Nanobody mutations against a PIN domain protein from Artemia franciscana

The starting design is a 113-residue nanobody that sits with all three CDR loops on a largely hydrophobic face of a PIN domain-containing protein from Artemia franciscana. All structures and effects here are computed, by comparing predicted interfaces, and none is measured.

Target: MDLLALDIVFDTNILLKHHLQGLWKLREMAERTVVKMTFLIPQIVLTELHHFSDPELEVFARKARKYIQVLENKGTGLVIETPQDAEQANSLFESKLNDDEILKCCLLMKQRGKDVVLFSDDHMLLIKARIYSLKAFQRRTLP

Starting nanobody: QVQLQESGGGLVQAGGSLRLSCAASGNPDDLYIAGWYRQAPGKEREFVAAITWDGRTNYADSVKGRFTISRDNAKNTVYLQMNSLKPEDTAVYYCASLFQQYWGQGTQVTVSS

Structure prediction before any mutation:
Amino acid sequence: MDLLALDIVFDTNILLKHHLQGLWKLREMAERTVVKMTFLIPQIVLTELHHFSDPELEVFARKARKYIQVLENKGTGLVIETPQDAEQANSLFESKLNDDEILKCCLLMKQRGKDVVLFSDDHMLLIKARIYSLKAFQRRTLP
Amino acid sequence: QVQLQESGGGLVQAGGSLRLSCAASGNPDDLYIAGWYRQAPGKEREFVAAITWDGRTNYADSVKGRFTISRDNAKNTVYLQMNSLKPEDTAVYYCASLFQQYWGQGTQVTVSS
Repeated sequence: MDLLALDIVFDTNILLKHHLQGLWKLREMAERTVVKMTFLIPQIVLTELHHFSDPELEVFARKARKYIQVLENKGTGLVIETPQDAEQANSLFESKLNDDEILKCCLLMKQRGKDVVLFSDDHMLLIKARIYSLKAFQRRTLP
Repeated sequence: QVQLQESGGGLVQAGGSLRLSCAASGNPDDLYIAGWYRQAPGKEREFVAAITWDGRTNYADSVKGRFTISRDNAKNTVYLQMNSLKPEDTAVYYCASLFQQYWGQGTQVTVSS
């Protein structure tokens, strides 16, 4: 049985609220049924995970960074956007907004023929994703 | 929130055909990746078939070549065409969405020999 391959991008707030370990369990469940998920972490999301001043959010951000490192070292199921790809994605259109960098990361992969899904609770980012025909869902559609 | 309504089950002779339908009453994206699962008495629920929004499909080995999953995005509906049915296909069939793991009540398919 061939699994259907998806690249999944989460904005930073999704990673903080859901904890990456829980999202990884979703991937394992999905691979037993229908889908192979690869979590793609945009460079800007890593940057945001290092810049929380709220102590409660910093605890979650530190945990997310640790899980990202552990999962990347396993060499499967999670990929960090390379600096080269981030530079190429940023050439798609001009913007300095962090949300737009997340969007450009998704759009570059879509341009390369990947099936990409974005999860975000940011309503403006969801609207922009729809304009560019990128599949995007709110957090509440996650189990 | 989202309700998945399965229909099309019934009693059929071996070698016969049935077509199951799954309609979602909500956001069109609720069936972005949709599938059919089945559960026979005393067995665990097992994967049957899945389809993406753009029509790519996967099948369990036991149904390849006999079952066809399809979709009508205008009706927000997914179908399972089941041909060459065998008694071992007897089960309750459930429609599901991957990202919104809602199950309907299922539809009974009984294949008599």

Numbering runs sequentially along each chain, without an antibody scheme, and mutations are always in the binder. CDR1 lies against target V35, V117, K135 and F137, while CDR2 meets target M1, L4, V34 and D115. CDR3 reaches target A30, T141 and P143 and sets its F99 among target L6, M37, F119 and F137. Each design is built on, and compared with, the best so far, called the incumbent.

The first design combines D29F in CDR1 with T52S and T57D in CDR2. D29 forms a salt bridge with target K135 and touches F137, T52 rests on target L4, and T57 has no steady contact. The set is predicted to be advantageous and becomes the incumbent. The pose shifts: F29 lies among target L6, I8, V117, F119 and F137, and binder Y32 gains a hydrogen bond to target D115. S52 and D57 only graze the target. Burying an aromatic ring plausibly outweighs the lost salt bridge, though the three mutations are not separated here.

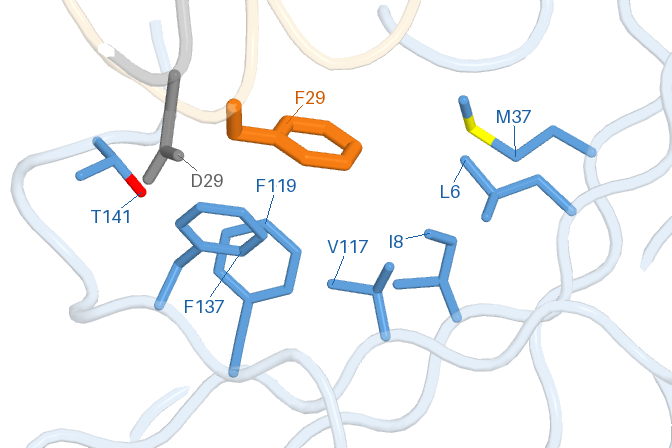
D29F near target L6, I8, V117, F119 and F137, with the old side chain gray, the new one orange and target residues blue. Only one of the repeated predictions is pictured each time, with dashes for its possible hydrogen bonds; the text goes by what most predictions agree on, which may be fewer bonds.

The next design pairs F29Y with D54E. F29 occupies that hydrophobic patch, and D54 in CDR2 sits near the like charge of target D115. The pair is predicted to be severely damaging and is dropped. No reliable pose emerges. A hydroxyl may be hard to bury in the patch, and glutamate keeps the repulsion, so either could contribute.

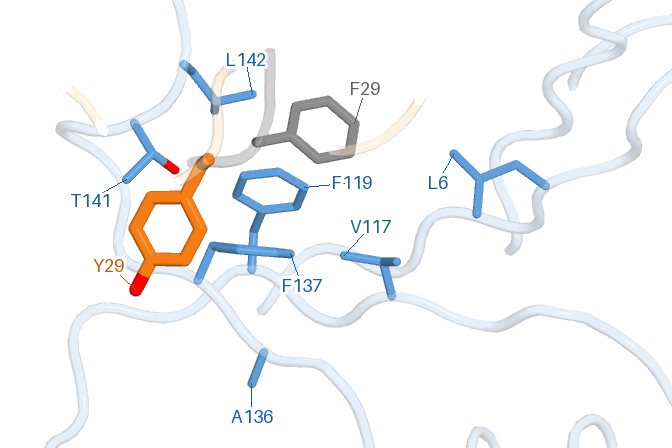
F29Y with target L6, V117, F119 and F137.

F29I and L98D alter the same CDR1 ring and a CDR3 leucine that contacts target A30 and V35. Predicted binding diminishes sharply, and the incumbent stays. The model cannot place this variant with confidence. Losing the ring while putting a charge against nonpolar residues probably weakens both loops.

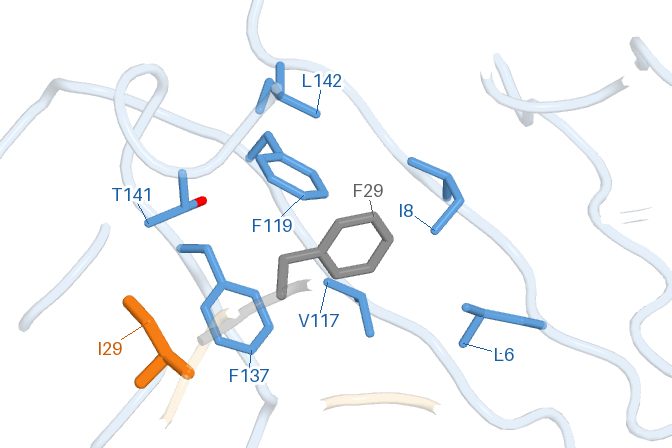
F29I with target L6, I8, V117, F119 and F137.

F99E and Q100S both fall in CDR3, where F99 now touches target L26, A30 and P143 and Q100 has no lasting partner. This design is predicted to be very damaging and is set aside. Its pose is uncertain, but a carboxylate on a hydrophobic surface is the likelier cause.

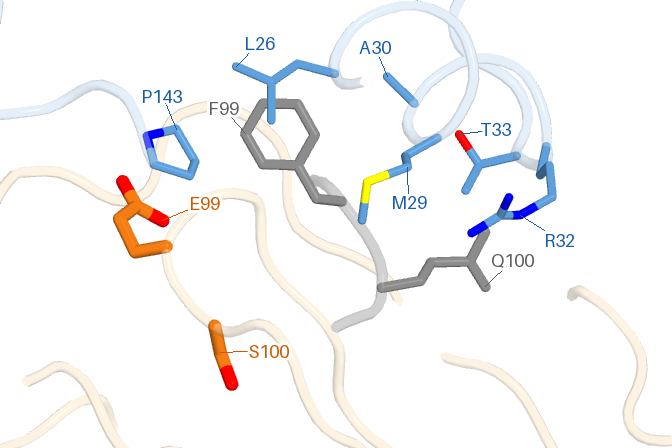
F99E and Q100S near target L26, M29, A30 and P143.

Y32F removes one hydroxyl from CDR1. Y32 lies against target L6, V117, K135 and F137 and hydrogen-bonds to D115. The mutation is predicted to diminish binding greatly and is not kept. No dependable pose remains. Since the ring is preserved, the hydroxyl's bond to target D115 appears to help anchor the interface.

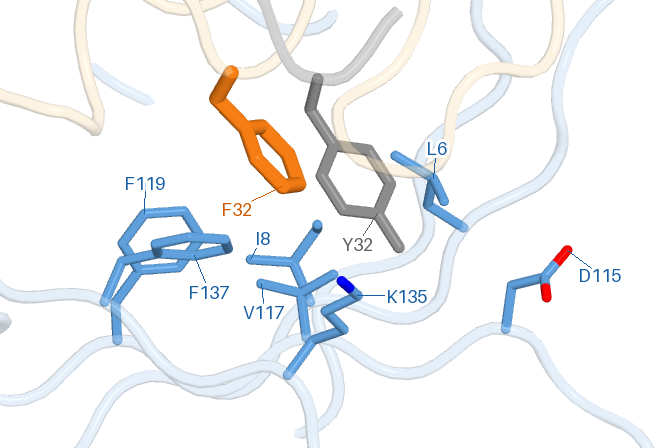
Y32F with target L6, D115, V117, K135 and F137.

P28L, A50I and L98I change one residue in each CDR. P28 touches target T141, A50 grazes target L4 and V34, and L98 meets target A30 and V35. Together they are predicted to be highly damaging, so the incumbent stands. Without a trustworthy pose, contacts cannot explain this; altered loop shape or crowding is possible.

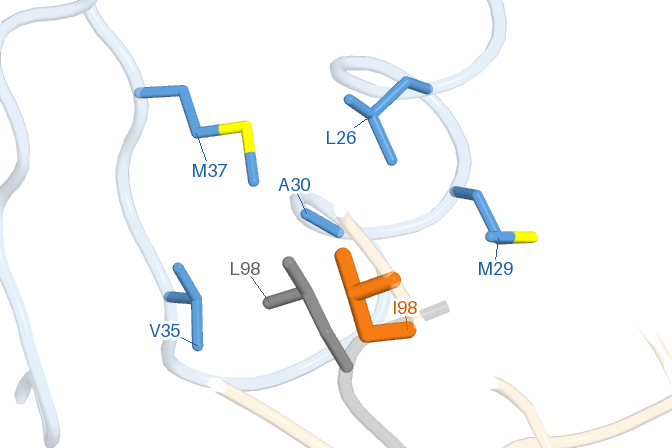
L98I near target L26, A30, V35 and M37.

Another design joins F29D to F99W, replacing the ring in the hydrophobic patch and the ring on target L26, A30 and P143. It is predicted to diminish binding and is discarded. D29 retains only target F137, and binder Y32 loses its bond to target D115. W99 spreads over target L26, M37, F119, F137 and T141, but apparently does not make up for the losses in CDR1.

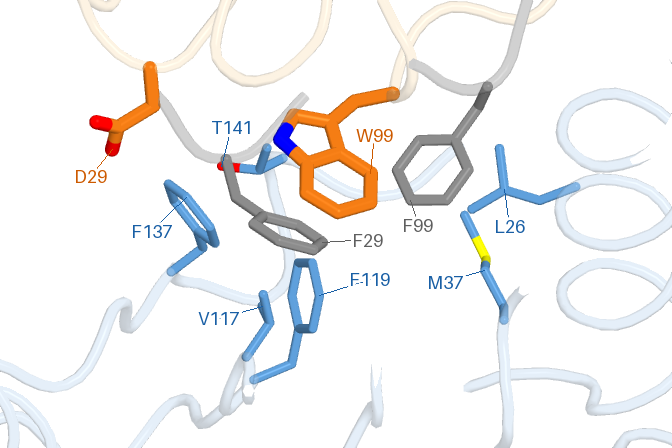
F99W and F29D with target L26, M37, F119, F137 and T141.

F99L alone changes the residue on target L26, A30 and P143. It is predicted to boost binding and is carried forward. L99 settles against target L6 and M37, while binder N58 gains target V34 and binder Q101 gains target L26. A smaller, still hydrophobic side chain seems to fit better against these strands.

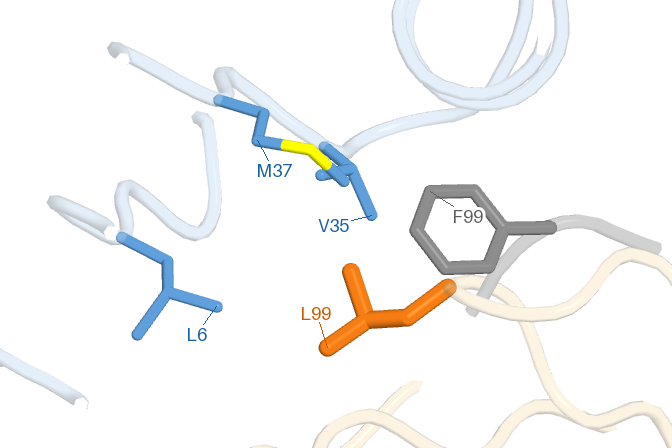
F99L with target L6, V35 and M37.

F29D is next combined with S52R. In the new incumbent, F29 contacts target F119 and F137, and S52 just brushes target L4. The predicted effect is strongly damaging, and neither is retained. R52 forms a salt bridge with target D115, but the pose moves, D29 touches only target F137, and binder Y32 loses its hydrogen bond. Arginine may compete for D115, although that bond also vanished in the previous design carrying F29D.

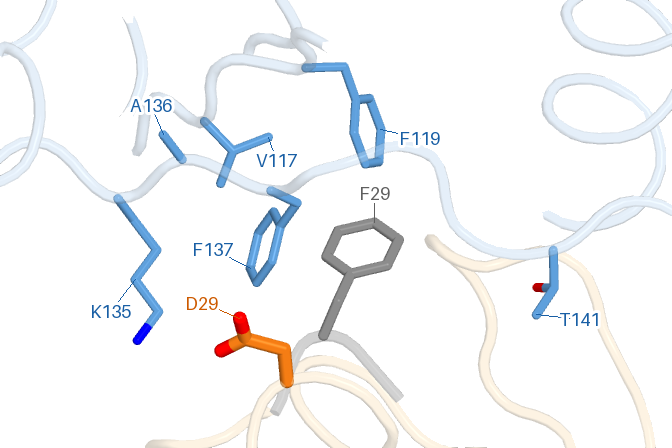
F29D near target V117, F119, K135 and F137.

D54I and N58V both lie in CDR2. D54 is close to target D115, and N58 touches target V34 and hydrogen-bonds to the backbone of target D2. The pair is predicted to be advantageous and joins the incumbent. I54 rests against target D115, and V58 contacts target D2, L3, L4 and V34. Binder R56 gives up its salt bridge to target D115 and bonds to the G113 backbone. Relieved repulsion and wider nonpolar contact could both help.

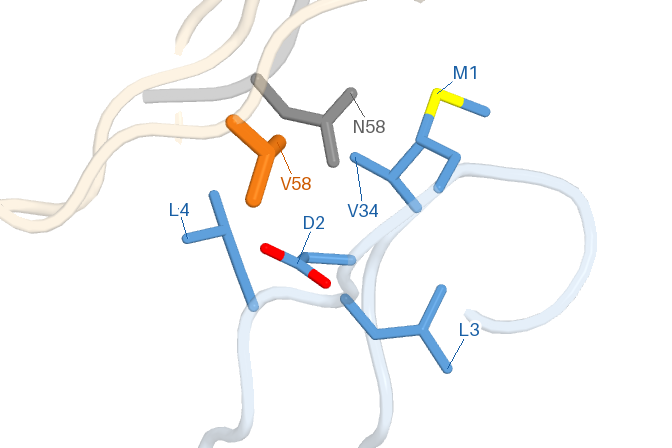
N58V with target M1, D2, L3, L4 and V34.

F29D by itself replaces the ring on target F119 and F137. It is predicted to be damaging, and F29 stays. D29 recovers the salt bridge to target K135, yet binder Y32 again loses target L6 and D115. This isolates the preference for phenylalanine over aspartate, and suggests that the ring also helps seat Y32.

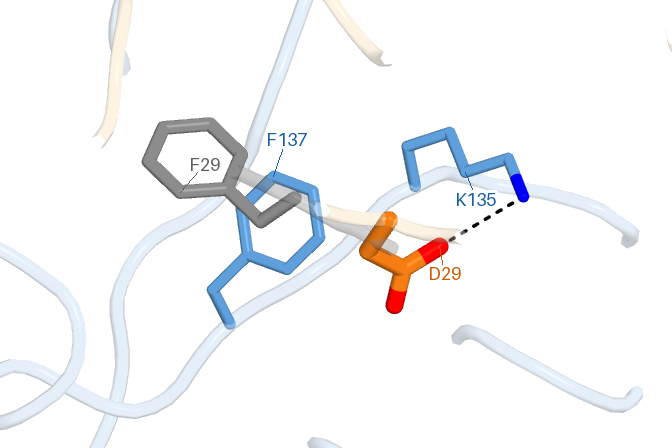
F29D with target K135 and F137.

Q101N shortens a CDR3 residue that touches target M29 and hydrogen-bonds to its backbone. It is predicted to be tolerated, with essentially no change, and the incumbent keeps Q101. N101 still touches target M29 without the bond, which therefore seems to matter little.

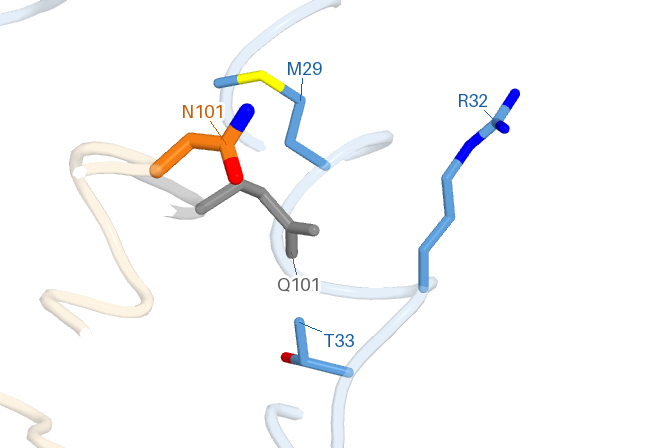
Q101N near target M29, R32 and T33.

F29I returns alongside L98S. F29 contacts target F119 and F137, and L98 now lies on target T33 and V35. Binding is predicted to diminish steeply, and the design is dropped. I29 keeps both partners, but S98 loses target V35, and binder I33 and L99 both lose target L6. The hydrophobic center probably loosens, though neither mutation can be singled out.

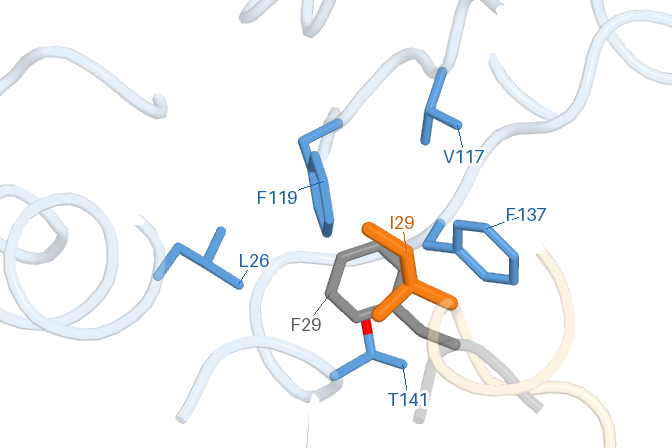
F29I with target L26, V117, F119 and F137.

W53R and R56Y change two CDR2 residues: W53 leans on target K135, and R56 bonds to the target G113 backbone. This combination is predicted to be damaging and is not adopted. R53 brings a positive charge next to target K135, and Y56 only skims target L4 and G113. Repulsion and the missing hydrogen bond are both plausible causes.

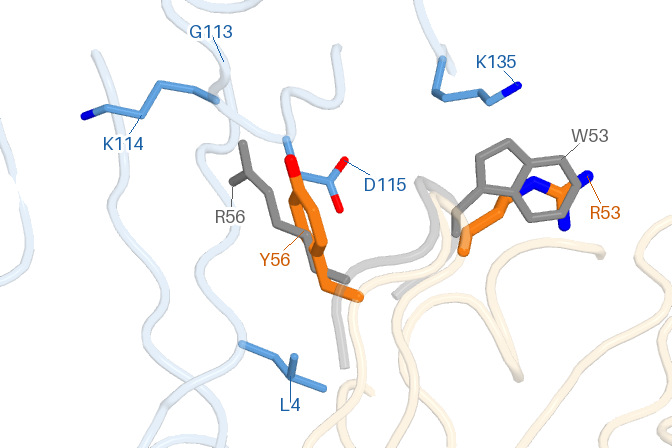
W53R and R56Y near target L4, G113, D115 and K135.

L31F in CDR1 comes with Q100K in CDR3. L31 has no steady contact, and Q100 only grazes target T141. The pair is predicted to boost binding and becomes the incumbent. K100 lies along target M29 and hydrogen-bonds to the T141 backbone, while binder N27 and S52 gain bonds to the target T141 backbone and D115, respectively. The contacts point to lysine's reach, but F31, still without a steady contact, may act indirectly.

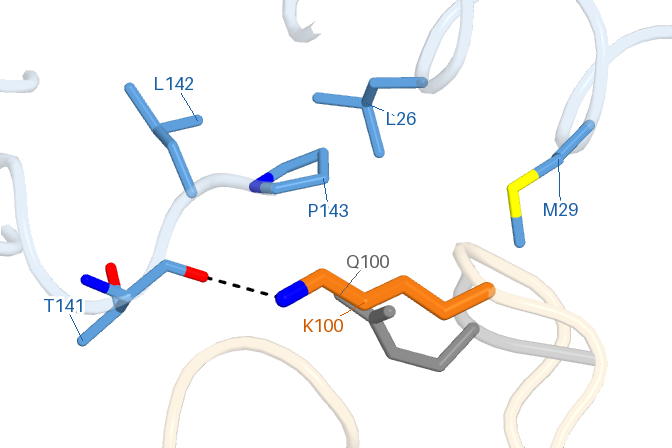
Q100K with target L26, M29, T141 and P143.

This incumbent is the best design overall, carrying D29F, L31F, T52S, D54I, T57D, N58V, F99L and Q100K. Its interface is confidently modelled, and it is predicted to bind far better than the start.

Final nanobody: QVQLQESGGGLVQAGGSLRLSCAASGNPFDFYIAGWYRQAPGKEREFVAAISWIGRDVYADSVKGRFTISRDNAKNTVYLQMNSLKPEDTAVYYCASLLKQYWGQGTQVTVSS

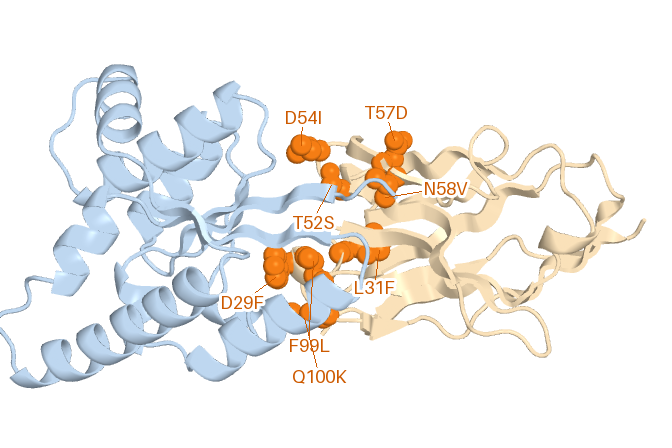
The final complex, with the target pale blue, the binder pale orange and side chains that differ from the start as orange spheres.

For this target, the predictions favor a hydrophobic center with a few precise hydrogen bonds. The clearest preferences are binder F29 against target F119 and F137, Y32 with its hydroxyl on target D115, and leucine over phenylalanine at binder 99, beside target L6 and V35. Evidence from combined mutations also favors keeping L98, W53 and R56, placing nonpolar residues at 54 and 58, and using lysine at 100 to reach the target T141 backbone. Binder 101 accepts either glutamine or asparagine. The predictions argue against charged or small polar residues at binder 29, 98 and 99, like charges beside target D115 or K135, and salt bridges gained at the expense of the F29 and Y32 contacts.